Designing a nanobody against a VapC family toxin

The target is a type II toxin-antitoxin system VapC family toxin from unclassified Spirochaetota.

Target sequence: MKALDTNIIIRFLVNDDRKQGEAVKTLFIKAERRGESFFISNTVLLETIYVLDSVYEYDRQEILNALELMSMMKILVFENPVVVHDLIRSGRKSTVELEDLLVGLIAREHGCETTITFDKKAAASKLFEMLR

Starting nanobody, numbered sequentially along the chain: EVQLVESGGGLVQAGGSLRLSCAASGFTDSESVFYWYRQAPGKEREWVAAIKNDGSTSYADSVKGRFTISRDNSKNTVYLQMNSLKPEDTAVYYCNVLFIDEGFSLYSYWGQGTQVTVSS

The predicted pose of the binder on its target:
Amino acid sequence: MKALDTNIIIRFLVNDDRKQGEAVKTLFIKAERRGESFFISNTVLLETIYVLDSVYEYDRQEILNALELMSMMKILVFENPVVVHDLIRSGRKSTVELEDLLVGLIAREHGCETTITFDKKAAASKLFEMLR
Amino acid sequence: EVQLVESGGGLVQAGGSLRLSCAASGFTDSESVFYWYRQAPGKEREWVAAIKNDGSTSYADSVKGRFTISRDNSKNTVYLQMNSLKPEDTAVYYCNVLFIDEGFSLYSYWGQGTQVTVSS
């Protein structure tokens, strides 16, 4: 099993480069036909969210929709699929930044009670608590 | 080419009900999610509900328990049953589909919107 770097995912989602976009689609078609899959780490997931927001100016719902569609693709294997599903659900209900939600959800999946932060906006989520 | 046509909007008194329809044409059976969004004057577009191929659904907290999204694949149509309507539900309602075809091309299509007005 091979892993995908962030730029492969971005070319797939944004499709802003014809040659690279077609190369990614060909890669995915071949993997589907062979019953193969690609690994997506939490680090790559976090970077993907950042790039979509900061570079491509996707709004929150566009990012969530992209993640939701990716979560349905059988050729993609996420490091923690439970965290991805929880991120999508929580992200639609909350105003907390998606990157912060991801941080808190990963910690909770590892058995942490909360994530300590100075960020008031993040602490609006029960995933976080303010350091006093 | 995919086209989405919303219908069923109108004027209704608070506490009433409406059923919105979103008819899809040119759509092939693919991994897809249909969404309902709404936009009130002077506000940003707000996600309302989603339905996947497998029939699983999700809702915004503001409409949960009052609205029901459903899908009839034989008619290629998505519905939004809206009950216990409130003046705050007044908006233009948009249908959106996001899907991947066999060649891993991503598509997003929007309907033109249908006006829902809830009077007090």
């Amino acid at each position: 099993m091979k892993a995908l770097d962030t730029n492969i995912i971005i070319r797939f989602l944004v499709n802003d480069d014809r040659k690279q976009g077609e190369a990614v689609k060909t890669l995915f078609i071949k993997a589907e036909r062979r019953g193969e899959s690609f690994f997506i780490s939490n680090t790559v997931l976090l970077e993907t969210i950042y790039v979509l927001d900061s570079v491509y100016e996707y709004d929150r719902q566009e990012i969530l929709n992209a993640l939701e569609l990716m979560s349905m693709m059988k050729i993609l294997v996420f490091e923690n699929p439970v965290v991805v599903h929880d991120l999508i659900r929580s992200g639609r209900k909350s105003t907390v930044e998606l990157e912060d939600l991801l941080v808190g959800l990963i910690a909770r999946e590892h058995g942490c009670e909360t994530t300590i932060t100075f960020d008031k906006k993040a602490a609006a989520s029960k995933l976080f608590e303010m350091l006093r | 080419e995919v086209q989405l046509v919303e219908s069923g909007g109108g004027l209704v008194q608070a506490g009433g009900s409406l059923r919105l329809s979103c008819a899809a044409s040119g759509f092939t059976d693919s991994e897809s999610v249909f969404y309902w969004y709404r936009q009130a004057p002077g506000k940003e577009r707000e996600w309302v509900a989603a339905i996947k191929n497998d029939g699983s659904t999700s809702y915004a907290d503001s409409v949960k328990g009052r609205f029901t999204i459903s899908r009839d694949n034989s008619k290629n149509t998505v519905y939004l049953q809206m009950n216990s309507l409130k003046p705050e539900d007044t908006a233009v309602y948009y249908c959106n589909v996001l899907f991947i075809d066999e060649g891993f091309s991503l598509y997003s299509y929007w309907g033109q919107g249908t006006q829902v007005t809830v009077s007090s």

However plausible, the structures and binding effects described here are computed predictions, not measurements.

1. Q: In the binder's CDR3, Phe104 lies against target Phe12, Lys25, Phe28, Ile29, Glu32, Met73 and Ile75, and Leu106 against target Phe12, Leu13 and Leu69. What do Phe104Pro and Leu106Tyr do? A: Predicted affinity is far lower, and the binder cannot be placed reliably. Losing the ring from a largely hydrophobic patch may contribute. The starting design stays as the parent sequence, which only a higher-scoring mutant replaces.

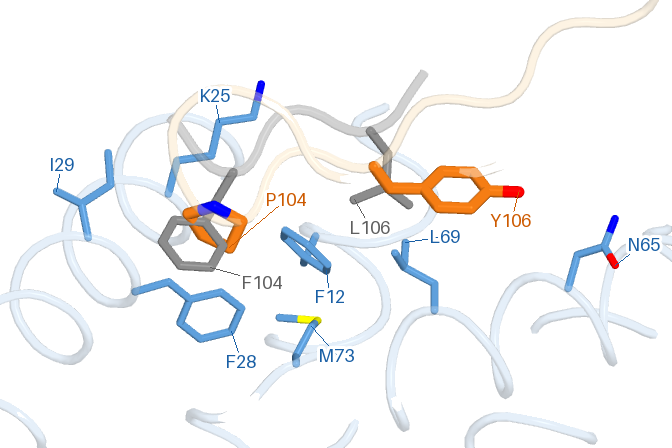
Phe104Pro and Leu106Tyr by target Phe12, Phe28 and Leu69, with old side chains gray, new ones orange and target residues blue. Dashes in these pictures mark polar contacts in a single prediction; the text follows the consensus of the predictions, so the two can differ.

2. Q: Binder Val33 in CDR1 touches target Met72, while Ile100 in CDR3 meets target Phe12, Leu69 and Met73. How do Val33Ile and Ile100Leu fare? A: The modelled interface improves, and both substitutions enter the parent sequence. Ile33 reaches target Glu68 and Leu69 as well as Met72, while Leu100 keeps target Phe12 and Met73. Isoleucine's extra carbon may fill space against the target helix.

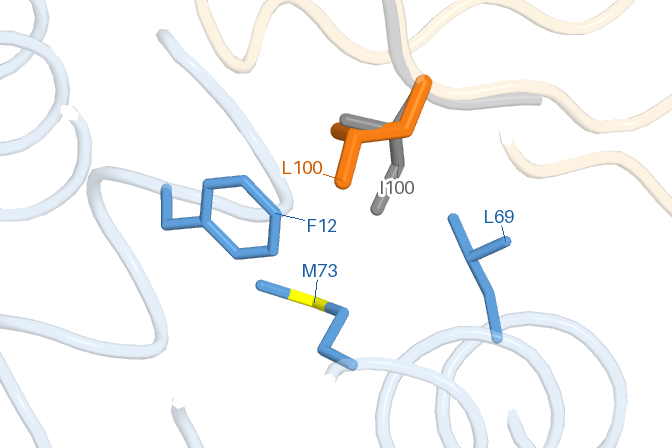
Ile100Leu beside target Phe12, Leu69 and Met73.

3. Q: Binder Glu31 in CDR1 grazes target Leu69 and Met72; Asn53 in CDR2 and Phe99 in CDR3 make no lasting contact. What follows from Glu31Leu, Asn53Asp and Phe99Gly? A: Predicted affinity is higher, and all three are carried forward. Leu31 rests on target Leu69, Met72 and Met73, Asp53 meets target Met72, and Gly99 brushes target Leu69. Leucine probably suits this nonpolar surface better than a charge does, though its share is not isolated.

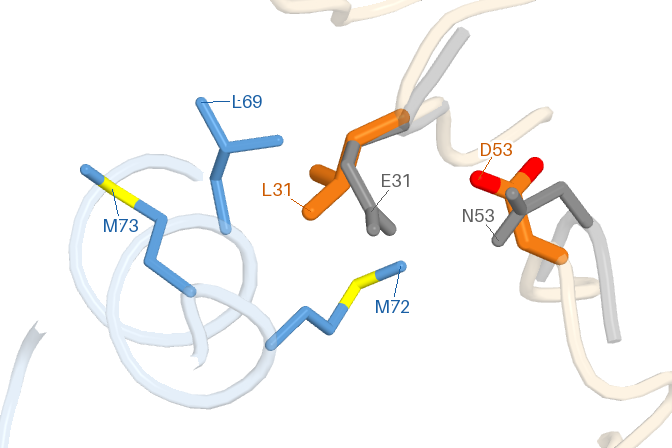
Glu31Leu and Asn53Asp with target Leu69, Met72 and Met73.

4. Q: Binder Lys52 in CDR2 forms a salt bridge with target Glu68 and touches Met72. Binder Ser32 and Asn96 skim target Met72 and Asn65, respectively. What about Ser32Thr, Lys52Thr and Asn96Asp? A: This mutant scores below the parent sequence. Thr52 retains only target Met72, while Thr32 and Asp96 have no stable partner. The missing salt bridge is a likely cost.

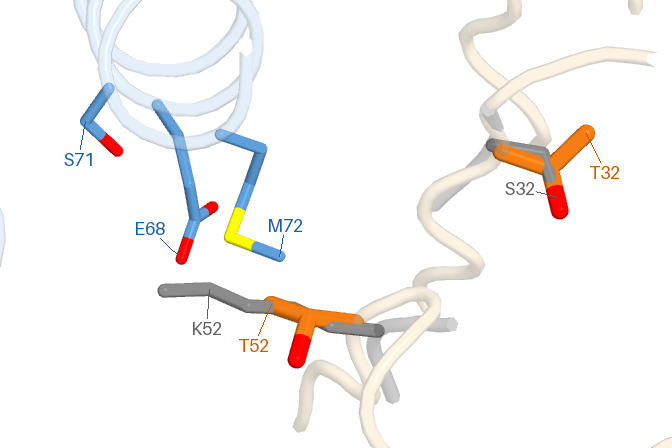
Lys52Thr and Ser32Thr near target Glu68, Ser71 and Met72.

5. Q: Binder Tyr35 in CDR1 hydrogen-bonds to target Asn65 and Glu68, while binder Leu31 and Leu100 together cover target Phe12, Leu69, Met72 and Met73. What happens with Leu31Asn, Tyr35Phe and Leu100Thr? A: The modelled interface deteriorates. Phe35 still touches target Asn65 but lacks the hydroxyl for either bond. Asn31 makes only faint contacts, and Thr100 loses target Met73, so both polar and nonpolar losses may count.

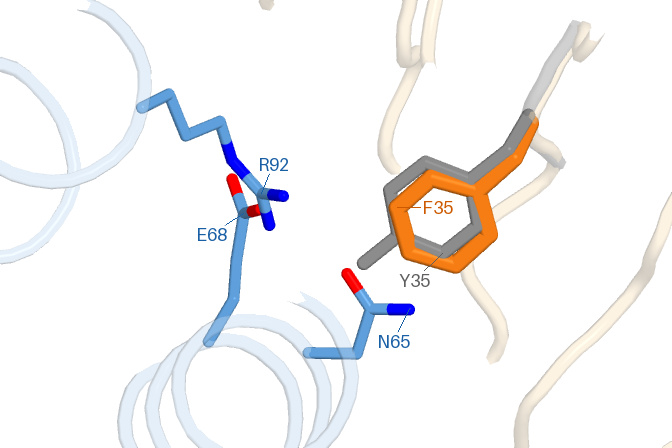
Tyr35Phe with target Asn65, Glu68 and Arg92.

6. Q: Binder Lys52 pairs with target Glu68, and Gly103 in CDR3 grazes target Lys25 and Ile29. Where do Lys52Tyr and Gly103Asp rank? A: The mutant scores below the parent sequence. Tyr52 hydrogen-bonds to target Glu68, Asp103 remains peripheral, and binder Tyr35 loses its bond to target Asn65. A neutral hydrogen bond may not replace the charge pair, even with a new salt bridge from binder Arg45 to target Asp59.

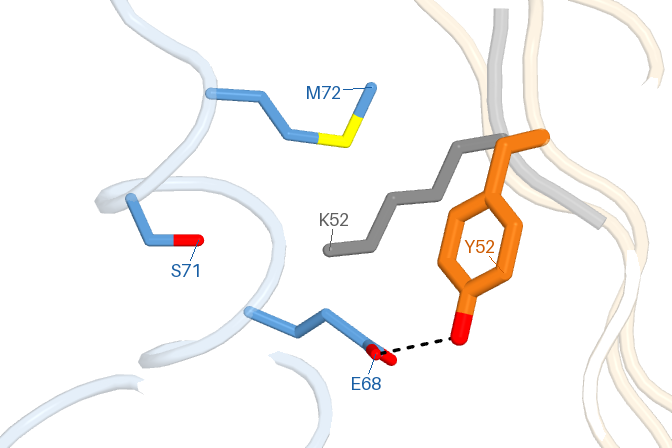
Lys52Tyr beside target Glu68, Ser71 and Met72.

7. Q: Binder Tyr35 bonds to target Asn65 and Glu68, and binder Phe104 covers the patch around target Phe28. What is the effect of Tyr35Trp and Phe104Asp? A: Predicted affinity is much lower. No dependable binding arrangement emerges, so contacts cannot explain the result. Plausibly, tryptophan fits the tyrosine site poorly and aspartate is costly to bury among hydrophobic side chains.

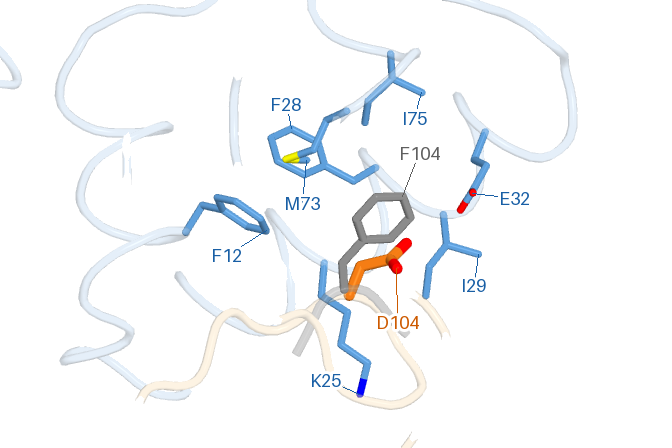
Phe104Asp with target Phe28, Ile29, Met73 and Ile75.

8. Q: Binder Asp53 touches target Met72, Leu98 in CDR3 lies on target Asn65 and Leu69, and binder Phe104 fills its patch. How do Asp53Val, Leu98Trp and Phe104Gln compare? A: The mutant scores far below the parent sequence. Val53 hardly reaches target Met72, Trp98 trades target Leu69 for Ala66, and Gln104 retains only target Ile29. Reduced hydrophobic burial is a likely cause.

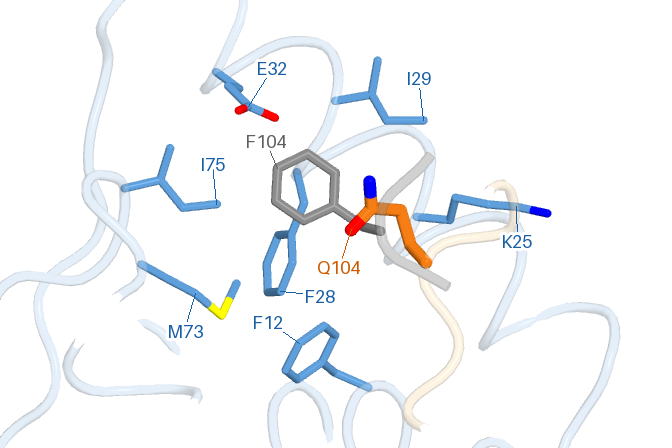
Phe104Gln near target Phe28, Ile29 and Met73.

9. Q: Binder Leu31 and Leu98 share target Leu69, while Glu102 in CDR3 skims target Ile29 and Glu32. What comes of Leu31Trp, Leu98Asn and Glu102Val? A: Predicted affinity is lower. Trp31 keeps target Met72 and Met73 but loses Leu69, and binder Asn98 and Val102 make only glancing contacts. The two leucines seem better suited to covering target Leu69.

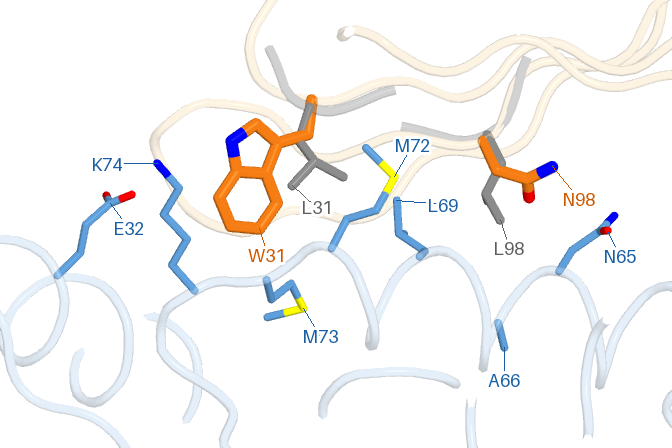
Leu31Trp and Leu98Asn with target Asn65, Leu69, Met72 and Met73.

10. Q: In CDR1, Ser32 brushes target Met72 and Tyr35 bonds to target Asn65 and Glu68. What do Ser32Tyr and Tyr35Lys bring? A: The modelled interface deteriorates sharply. Tyr32 stays marginal, and Lys35 only grazes target Asn65, forming no salt bridge with target Glu68. A flexible amine apparently cannot stand in for a hydroxyl held on a rigid ring.

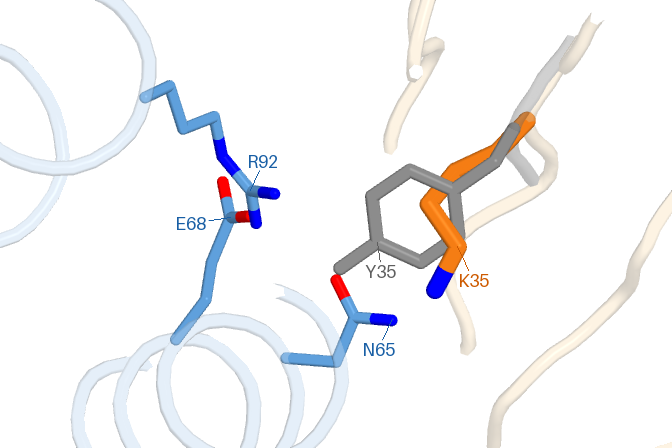
Tyr35Lys beside target Asn65, Glu68 and Arg92.

11. Q: Binder Ile33, Lys52 and Leu98 line the target helix bearing Asn65, Glu68, Leu69 and Met72. How does it receive Ile33Tyr, Lys52Val and Leu98Trp? A: Predicted affinity is far lower. Tyr33 keeps isoleucine's partners, but Val52 loses the salt bridge and Trp98 leaves target Leu69, lying on Glu62, Asn65 and Ala66. Binder Leu31 and Tyr35 also lose contacts, suggesting that the larger rings disturb the fit.

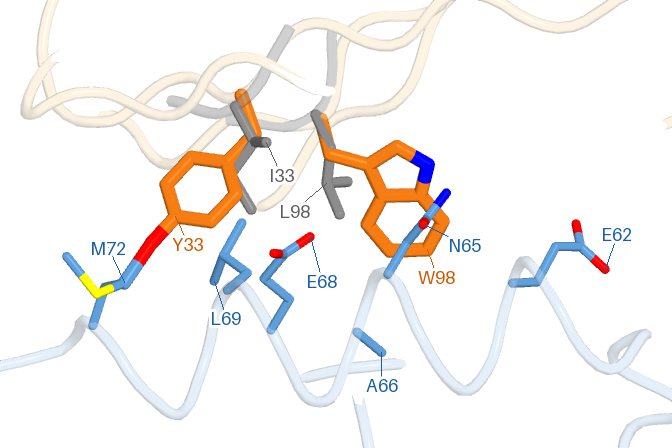
Leu98Trp and Ile33Tyr with target Glu62, Asn65, Glu68 and Leu69.

12. Q: Binder Leu31 and Ile33 cover target Leu69 and Met72, next to the hydrogen bonds of binder Tyr35. What results from Leu31Tyr, Ile33Glu and Tyr35Val? A: This mutant scores far below the parent sequence. Tyr31 makes scant contact, Val35 has no steady partner, and Glu33 sits close to target Glu68. Charge repulsion probably compounds the lost packing and hydrogen bonds.

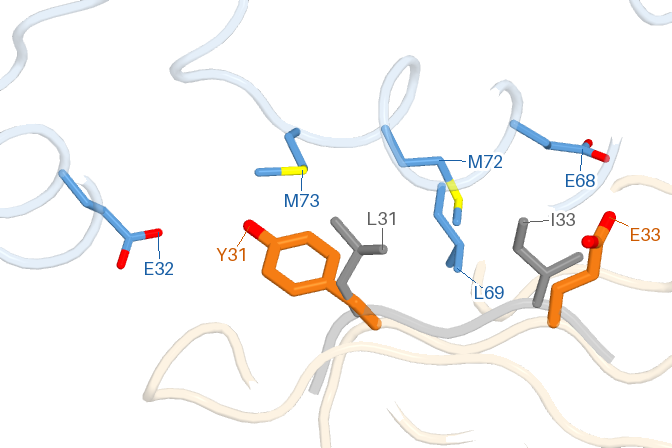
Ile33Glu and Leu31Tyr near target Glu32, Glu68 and Met72.

13. Q: Binder Tyr35 and Leu98 meet at target Asn65, while binder Phe104 lies by target Phe28 and Ile29. What happens with Tyr35Arg, Leu98Arg and Phe104Leu? A: The modelled interface deteriorates greatly, and the binder docks differently. Both arginines form salt bridges with target Glu62, and Leu104 moves to target Asn65, Glu68 and Met72. These new pairings appear unable to make up for the original contacts.

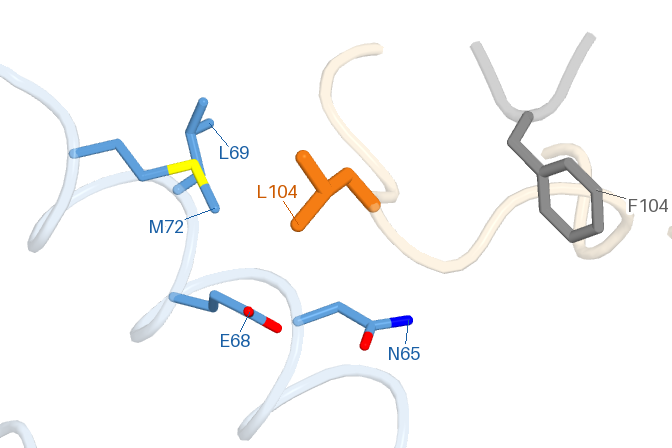
Phe104Leu by target Asn65, Glu68 and Met72, with the old binder laid onto the new pose.

14. Q: Binder Leu31 covers target Leu69, Met72 and Met73, Tyr35 bonds to target Asn65 and Glu68, and Gly99 grazes target Leu69. How do Leu31Phe, Tyr35Ile and Gly99Val perform? A: Predicted affinity is lower. Phe31 keeps only target Met72, Ile35 scarcely meets target Asn65, and Val99 makes no lasting contact. Hydrophobicity alone seems insufficient without matching shape and hydrogen bonds.

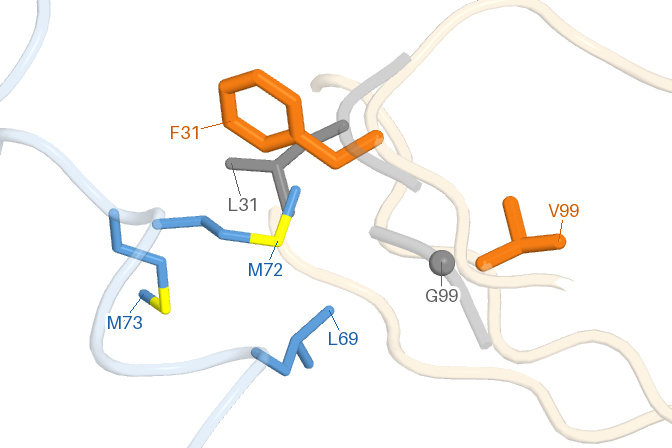
Leu31Phe and Gly99Val with target Leu69, Met72 and Met73.

15. Q: Binder Ile33 spans target Glu68, Leu69 and Met72, and binder Phe104 reaches target Phe28, Ile29, Met73 and Ile75, among others. What about Ile33Val and Phe104Gln? A: The mutant scores below the parent sequence. Val33 holds only target Met72. Gln104 touches target Phe28 and Ile29 and hydrogen-bonds to target Glu32, but loses target Lys25, Met73 and Ile75. The lost packing probably outweighs that bond.

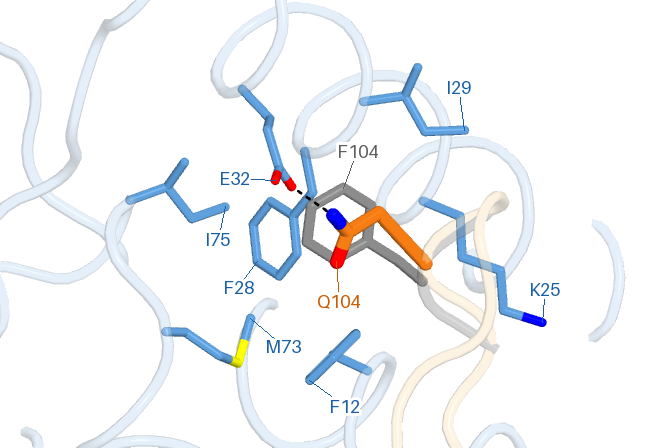
Phe104Gln beside target Phe28, Ile29 and Glu32.

16. Q: In CDR3, Asp101 has no stable partner, Phe104 occupies its patch, and Leu106 touches target Leu69. What do Asp101Ser, Phe104Trp and Leu106Tyr do? A: Predicted affinity is lower. Ser101 stays unengaged, Trp104 keeps the patch and hydrogen-bonds to target Glu32, and Tyr106 adds target Phe12, Leu13 and Ala66. Binder Leu98 loses target Leu69, but the contacts do not clearly explain the decline.

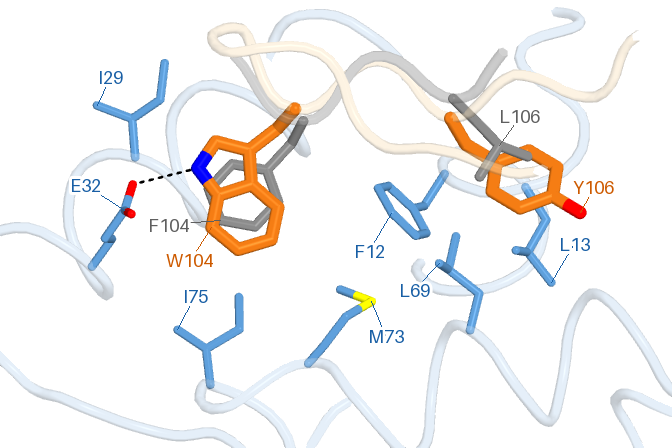
Phe104Trp and Leu106Tyr with target Phe12, Leu13, Glu32 and Leu69.

The best design by prediction is mutant 3, which carries Glu31Leu, Val33Ile, Asn53Asp, Phe99Gly and Ile100Leu. It scores above the start, and its interface is modelled with confidence.

Final sequence: EVQLVESGGGLVQAGGSLRLSCAASGFTDSLSIFYWYRQAPGKEREWVAAIKDDGSTSYADSVKGRFTISRDNSKNTVYLQMNSLKPEDTAVYYCNVLGLDEGFSLYSYWGQGTQVTVSS

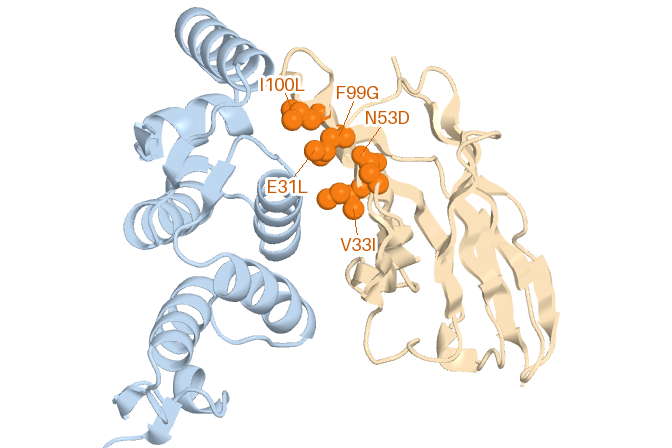
The final complex, with the target pale blue, the binder pale orange and side chains that differ from the start as orange spheres.

The predictions favor a binder that covers target Leu69, Met72 and Met73 with medium-sized aliphatic side chains, here binder Leu31, Ile33, Leu98 and Leu100. Alongside these, they favor binder Tyr35 for hydrogen bonds to target Asn65 and Glu68, binder Lys52 for a salt bridge to target Glu68, and binder Phe104 for the patch around target Phe28, Ile29 and Ile75. Because every mutant combines substitutions, these preferences are inferences.

The predictions argue against replacing binder Tyr35, Lys52 or Phe104, placing an acid at binder position 33, or putting aromatic rings at binder positions 31, 33, 98 and 106. Additional contacts, even hydrogen bonds and salt bridges, do not guarantee higher predicted affinity.